Variants of a minibinder against molybdopterin synthase

The target was the molybdopterin synthase catalytic subunit from Bdelloidea.

Target sequence: MPPVQVIILYFGRLRELTGTSSEKIDFDSSIAYTQQTILDHIIQHRPILKSFLTTNSFRLAVNQQYLLETDLVKFSEQSEVALLPPFGGDELYKRVVAPSCGAVSSFIGITRDNFEGRRVSRLSYEAYEPMALQELNRLCDDARRQFANIEHIAICHRLGDVSISDISVAIYVSGPHRRDVLDAVSFLIEQLKTNVPIWKKEIYEDYEDNSNNNMSTSYCWKENK

Starting binder: SRPPEFLVVLNFPPGWMPPRAATVRGPPADGGDPADAPAEDHRRLRAFFDEVEEELERADRRR

This is the structural model for those sequences.
């Protein structure tokens, strides 16, 4: 089978490391690739990415669908692979850095594949948006009253579907010294989960029934904890 | 599934700039380019942050 050219898309820090937003890499169209073998092939072509991809969280998307660790991919000539660094992480960090600050702390919430012993295929978040934004601002004001030596605060919460290993929430706080910065992040995530009107739907893996293919997806609405 | 949306808050030290709080929305499901959905989410969030940074730069220049 002849090789096929696959378009690799780089975003965020990965675009900075490679110096490009995209490039074409040959893949073997006869091989079924896993997430790891895709990454190994990309790293072989771009060794500068090895450190970032082995020490940081990120996601792969193939042809506009997030790739699960267990998925197998066969590439064709129109295939695309997107390397997606933590959503909002790098951008939020940049927004809280300032010359007056000696510390930045963050909380990054990511989606686990299990909750209370059940396997989850994805989460879905809903919010009462006008109130949620007001409450997030109020929490920031509360943090400033309680932790006097913080400077910038950035909060991002995703709505809708969030796949396994995707980021659902990111909080960044900066300030001159680490104690207030660390404590403010802890306060903000706990208060966000307690007080902000955001609800989490856990969507469970379908049970495969050997008698037919009509499986219903089960789910449960939960507090955002 | 819904288009991706984000609740975003940027909160600044007192006296700098009013907080920026917004829902940043993805393209409508029927009008979006499905080929770029995950990349589009990142670009939209980056655009929002760049706009806020430009506002901050303008405010600093006026001091």
């Amino acid at each position: 089978m002849p090789p096929v050219q696959v378009i690799i898309l780089y975003f965020g820090r990965l675009r900075e490391l490679t110096g490009t937003s995209s490039e074409k890499i040959d893949f073997d169209s006869s091989i079924a690739y896993t997430q790891q073998t895709i990454l190994d092939h990309i790293i072989q072509h771009r060794p500068i990415l090895k450190s970032f991809l082995t020490t940081n969280s990120f996601r792969l998307a193939v042809n506009q669908q997030y790739l699960l660790e267990t998925d197998l991919v066969k590439f064709s000539e129109q295939s695309e692979v997107a390397l997606l660094p933590p959503f909002g992480g790098d951008e939020l960090y940049k927004r809280v850095v300032a010359p007056s600050c000696g510390a930045v702390s963050s909380f990054i919430g990511i989606t686990r594949d299990n909750f209370e012993g059940r396997r989850v295929s994805r989460l879905s978040y809903e919010a009462y948006e006008p109130m949620a934004l007001q409450e997030l601002n109020r929490l920031c004001d509360d943090a400033r009253r309680q932790f006097a030596n913080i400077e910038h605060i950035a909060i991002c919460h995703r709505l809708g579907d969030v796949s396994i290993s995707d980021i659902s929430v990111a909080i960044y706080v900066s300030g001159p010294h680490r104690r207030d910065v660390l404590d403010a992040v802890s306060f903000l995530i706990e208060q966000l989960k307690t007080n902000v009107p955001i609800w989490k739907k856990e969507i469970y893996e379908d049970y495969e029934d050997n008698s037919n293919n009509n499986m219903s997806t089960s789910y449960c609405w939960k507090e955002n904890k | 599934s819904r288009p991706p949306e984000f609740l975003v808050v940027l909160n600044f030290p007192p006296g700098w700039m009013p907080p920026r709080a917004a829902t940043v929305r993805g393209p409508p499901a029927d009008g979006g380019d499905p080929a770029d959905a995950p990349a589009e989410d990142h670009r939209r969030l980056r655009a929002f942050f760049d706009e806020v940074e430009e506002e901050l730069e303008r405010a600093d220049r006026r001091r």

All structures and binding effects described here were inferred by computation, and none was observed experimentally.

1. The first round applied L7Y+F49V to the starting binder, the initial template. Strand residue L7 lay against target E129, L133, L136, L159 and I198, and helix residue F49 against target E91, L92 and R95. Given these swaps, the variant was expected to fall far short of the template in binding. It could not be placed reliably on the target. Tyrosine may have been too large and polar for a mostly hydrophobic site, or valine too short for the helix contact.

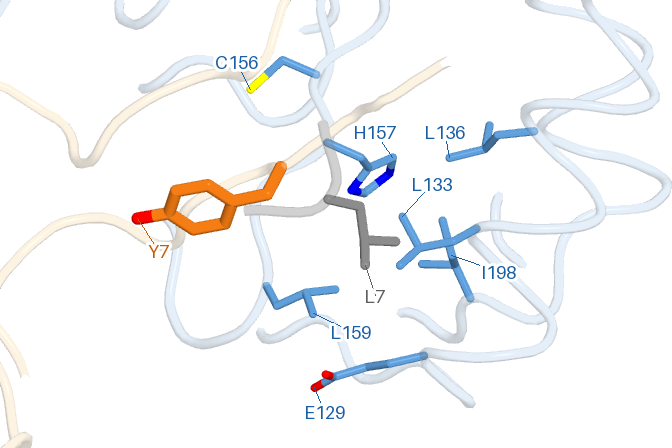
Binder L7Y, laid onto the earlier pose, near target L133, L136, L159 and I198, with the old side chain gray, the new one orange and target residues blue. Throughout, dashed lines are the polar contacts of just the one model drawn; the description keeps to bonds found in a majority of the models.

2. P34D changed a helix proline that had no lasting contact with the target. Put simply, the binder was predicted to stick about as before, and the template was kept. The aspartate found no partner either, which probably explained the tolerance, although binder D36 now met target Q64.

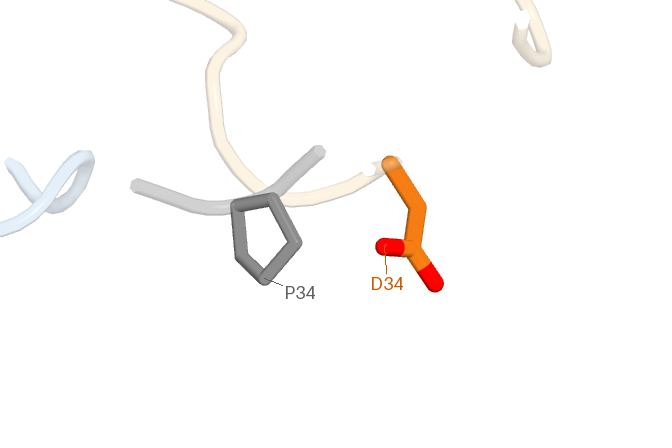
Binder P34D, with the old binder laid onto the new pose and no target residue close enough to draw.

3. In S1H+A39V+D50V, binder S1 had grazed target D161, A39 had lacked a regular partner, and helix residue D50 had formed a salt bridge with target R95. The computed effect on binding was roughly neutral, so the template stood. H1 and V50 made no lasting contact, while V39 brushed target L84. The lost bridge seemed dispensable, unless another swap compensated.

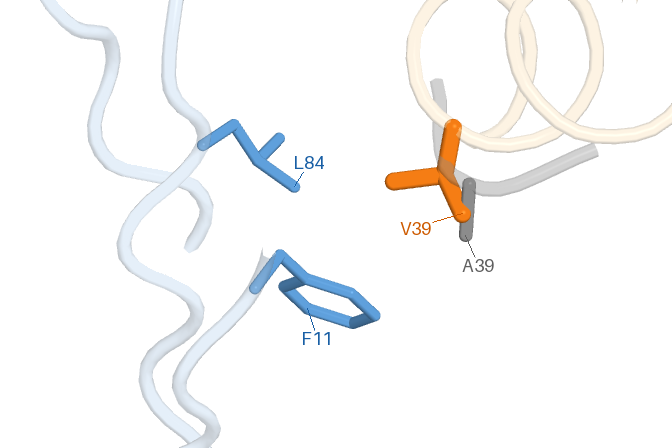
Binder A39V beside target F11 and L84.

4. E53D shortened an acidic helix residue that had only just reached target R95. With this swap applied, binding was predicted to go up, and the variant became the template. D53 formed a salt bridge with that arginine, perhaps because the shorter, less flexible side chain positioned its charge better. Elsewhere, binder F12 met target H152 and binder A39 met target Q65 and Y66, while binder R25 lost its bridge to target E129.

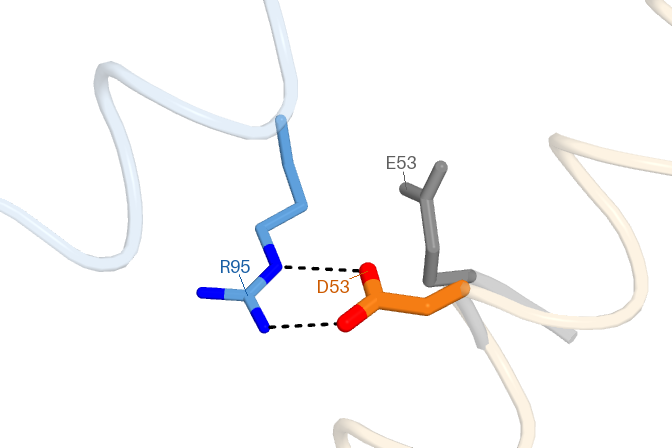
Binder E53D beside target R95, with the old binder laid onto the new pose.

5. F49L replaced the helix phenylalanine, which now rested on target F87 and R95. The swap weakened predicted binding and was dropped. L49 touched target E91 and R95 but not F87, and binder L7 and F12 parted from target L136 and H152, respectively. In this setting, the broad aromatic ring probably covered the target surface better than leucine could.

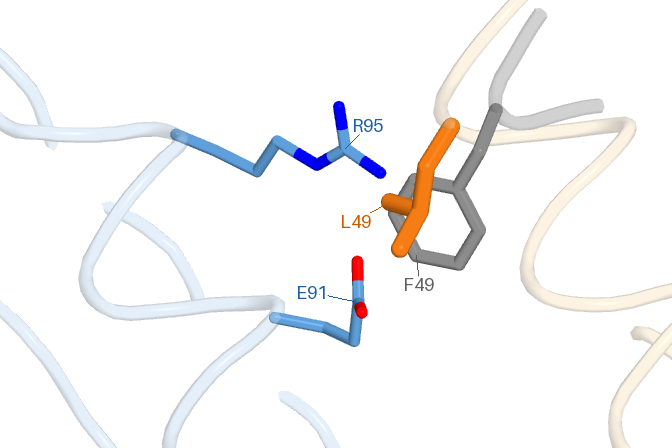
Binder F49L beside target E91 and R95, with the old binder laid onto the new pose.

6. W16L+P38E altered a loop tryptophan that leaned on target H152 and a helix proline with no consistent partner. Given this pair, the variant was expected to surpass the template in binding, and it became the new template. L16 only skimmed target H152, and E38 only skimmed target Y66. Such light contacts did not explain the gain, and neither swap was tested alone.

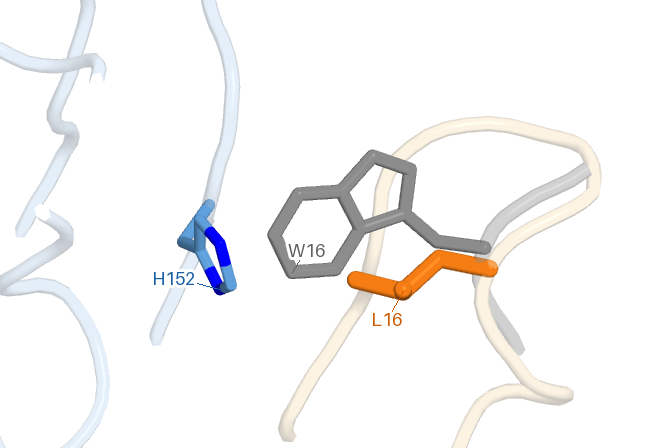
Binder W16L beside target H152.

7. N11V+P13R+F49L spanned strand, loop and helix. Binder N11 had hydrogen-bonded to target N137, D141 and R144, P13 had rested on target E151 and H152, and F49 on target F87, L92 and R95. In short, the binder was modelled as sticking far less tightly, and the template stayed. V11 kept its backbone bonds but could not replace the amide's, and L49 touched only target R95. These losses plausibly outweighed a new salt bridge from R13 to target E151.

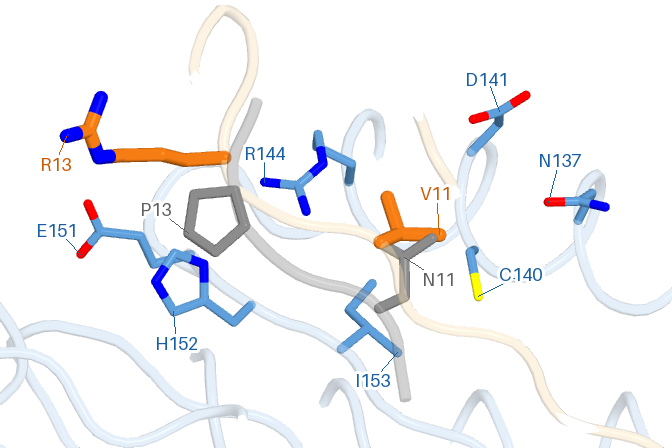
Binder N11V+P13R among target N137, D141, R144, E151 and H152.

8. F6W+F49M exchanged a strand phenylalanine lying on target C156 and R158, and the helix phenylalanine lying on target F87, L92 and R95. The predicted effect on binding was strongly negative, and neither swap was kept. W6 added contact with target H157, while M49 lost target L92. The bulkier indole may have crowded the strand, or flexible methionine may have been a poor substitute for a rigid ring.

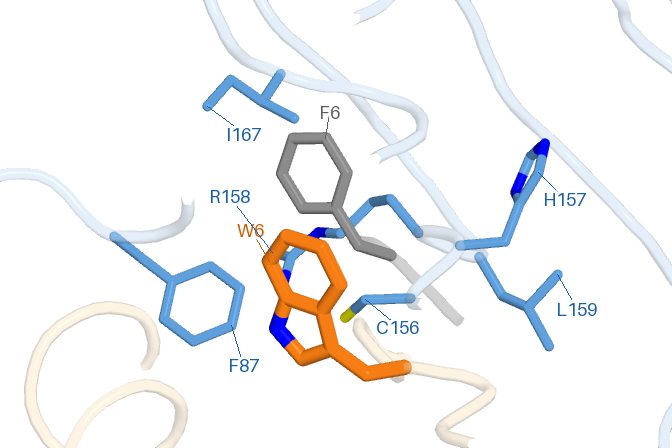
Binder F6W near target F87, C156, H157 and R158.

9. In V9M+D33W+F49D, strand residue V9 had touched target L136 and N137, loop residue D33 had formed a salt bridge with target R59, and F49 had covered target F87, L92 and R95. With these swaps, binding was expected to go down sharply, so the template held. M9 extended to target C140, but W33 had no partner. D49 paired with target R95 while sitting near the like charge of target E91. Repulsion, lost hydrophobic contact and the broken loop bridge could each have contributed.

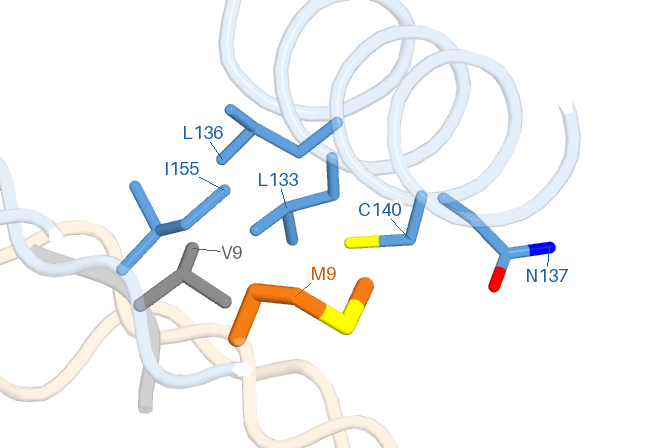
Binder V9M near target L136, N137, C140 and I155.

10. E5A+D60Y removed two acids: strand residue E5, backbone-bonded to target L159 and close to the negative target E129, and helix residue D60, which had no stable contact. The pair weakened modelled binding and was set aside. A5 kept the backbone bond and nestled against target L159, while Y60 hydrogen-bonded to target H152. The binder shifted, however, and its L7 left target L136, so the movement may have cost more than relieving the repulsion gained.

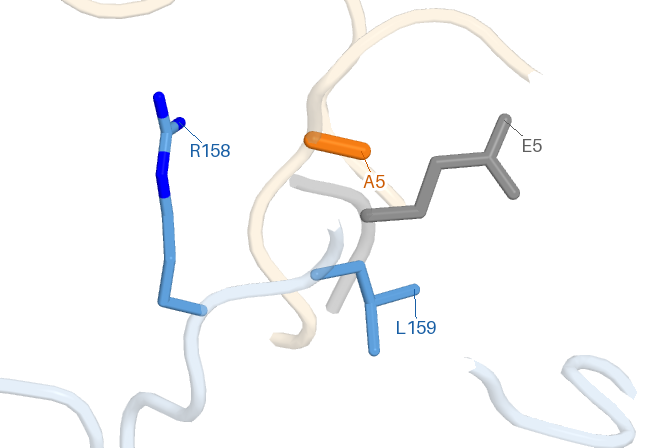
Binder E5A beside target R158 and L159, with the old binder laid onto the new pose.

11. In F6W+F49E+E54W, binder F6 had contacted target C156 and R158, F49 had contacted target F87, L92 and R95, and helix residue E54 had formed a salt bridge with target R15. Given these swaps, the variant was expected to bind far more weakly than the template, which remained. In a shifted pose, W6 spread onto target F87, H157 and I167, but E49 and W54 were disengaged. The extra strand contact apparently could not offset the helix's losses.

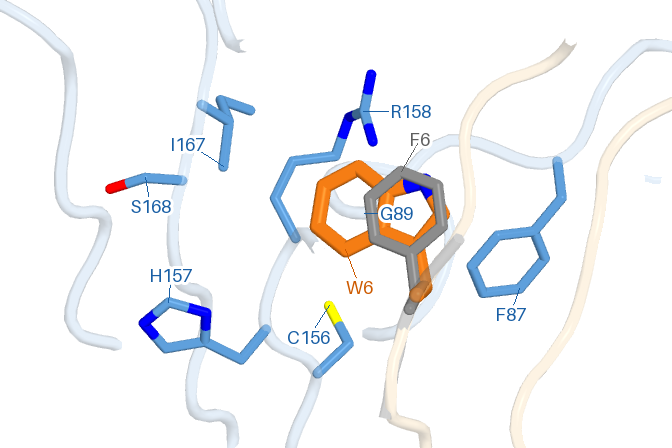
Binder F6W among target F87, C156, H157, R158 and I167.

12. E5A+H42R again removed the acid near target E129, along with a helix histidine that hydrogen-bonded to target Y66 and the P85 backbone and lay against target Y66, L84 and F87. Put simply, the binder was predicted to stick much less tightly, and the swaps were discarded. A5 settled on target L159, but R42 made only glancing contacts. The long, charged arginine probably fitted poorly where a compact ring had supplied both packing and hydrogen bonds.

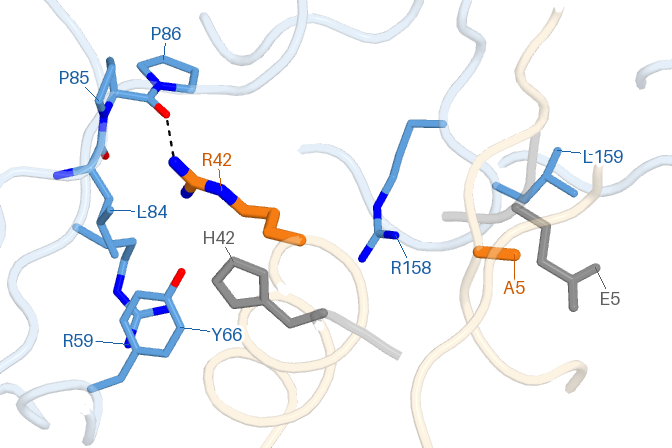
Binder E5A+H42R near target Y66, L84, P85, R158 and L159, with the old binder laid onto the new pose.

13. N11F+H42R+F49L replaced the asparagine bonded to target N137, D141 and R144, the histidine bonded to target Y66 and P85, and the phenylalanine on target F87, L92 and R95. The computed effect on binding was heavily negative, leaving the template unchanged. The binder moved, and F11 lay on target C140, D141 and I153 without side-chain hydrogen bonds, while R42 approached the like charge of target R158. Both changes were plausible liabilities.

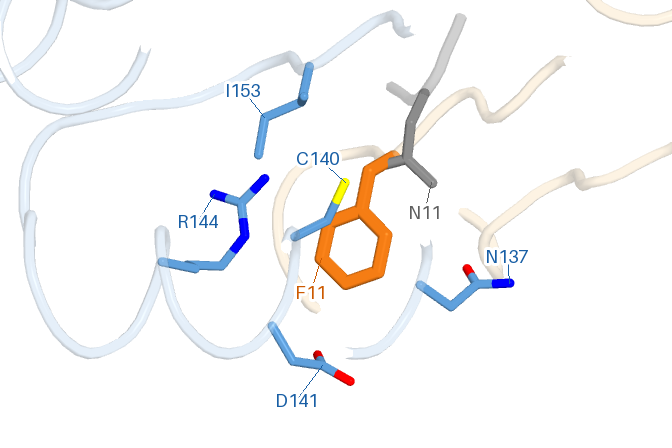
Binder N11F among target N137, C140, D141, R144 and I153.

14. L10S+D53I changed a strand leucine resting on target A154 and the helix aspartate paired with target R95. Once both were applied, predicted binding went down steeply, and the template was retained. In an altered pose, S10 hydrogen-bonded to target H152, and I53 lay against target R95, whose charge now paired with binder D50. The new contacts seemed a poor trade for the original hydrophobic packing and salt bridge.

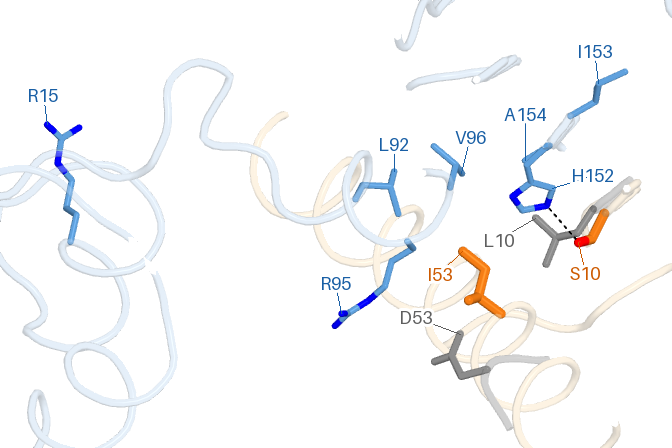
Binder L10S+D53I near target R95, H152 and A154.

15. In E5A+D41L+F49L, binder E5 had sat near target E129, helix residue D41 had lacked a lasting partner, and F49 had covered target F87, L92 and R95. Together the swaps strengthened predicted binding and were carried forward. A5 rested on target L159, L41 grazed target R158, and L49 touched target L92 and R95, adding a backbone hydrogen bond to the latter. The binder shifted, and its R25 and E38 formed salt bridges with target E129 and R158, respectively. Removing two acids may have favored these pairings and a pose that accommodated L49. No single swap could be credited, since D41L was never isolated and the others had appeared in losing variants.

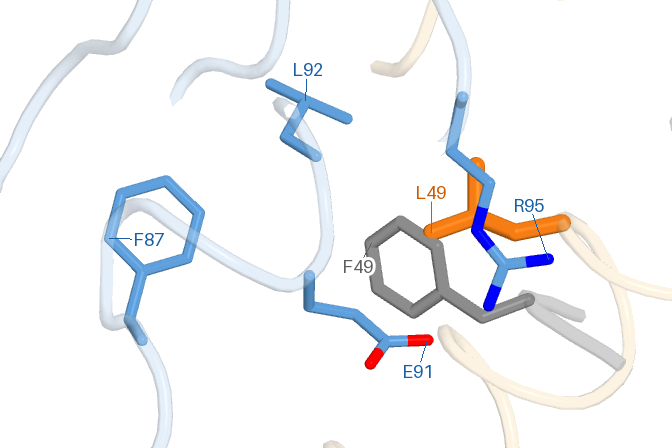
Binder F49L near target F87, E91, L92 and R95.

The best design overall carried E5A+W16L+P38E+D41L+F49L+E53D. It was predicted to bind far better than the start, with a confidently modelled interface.

Final binder: SRPPAFLVVLNFPPGLMPPRAATVRGPPADGGDPADAEAELHRRLRAFLDEVDEELERADRRR

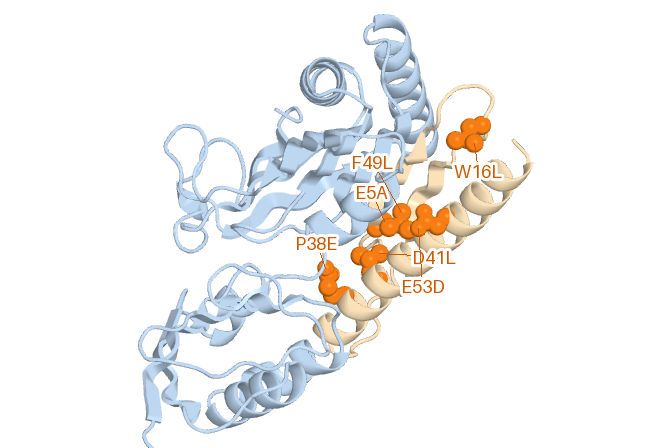
The whole final complex, with the target pale blue, the binder pale orange and side chains that differ from the start as orange spheres.

The predictions favored a binder strand whose positions 5, 7, 9 and 11 paired by backbone hydrogen bonds with target L159, H157, I155 and I153. Along it, they favored moderately sized hydrophobic side chains at F6, L7, V9 and L10, and a hydrogen-bonding amide at N11 facing target D141 and R144. Variants that enlarged positions 6, 7 or 9, made position 10 polar or made position 11 hydrophobic all fared far worse, though always alongside other swaps.

On the binder's helix, the predictions favored histidine over arginine at 42, a short acid at 53 for target R95, and a hydrophobic residue at 49 near target L92. Phenylalanine beat leucine there in direct comparison, leucine succeeded only with E5A+D41L, and variants bearing valine, methionine or an acid did poorly. The preferred arrangement also set binder arginines against target E129 and an acid against target R158, and avoided trading a well-fitted contact for mere bulk.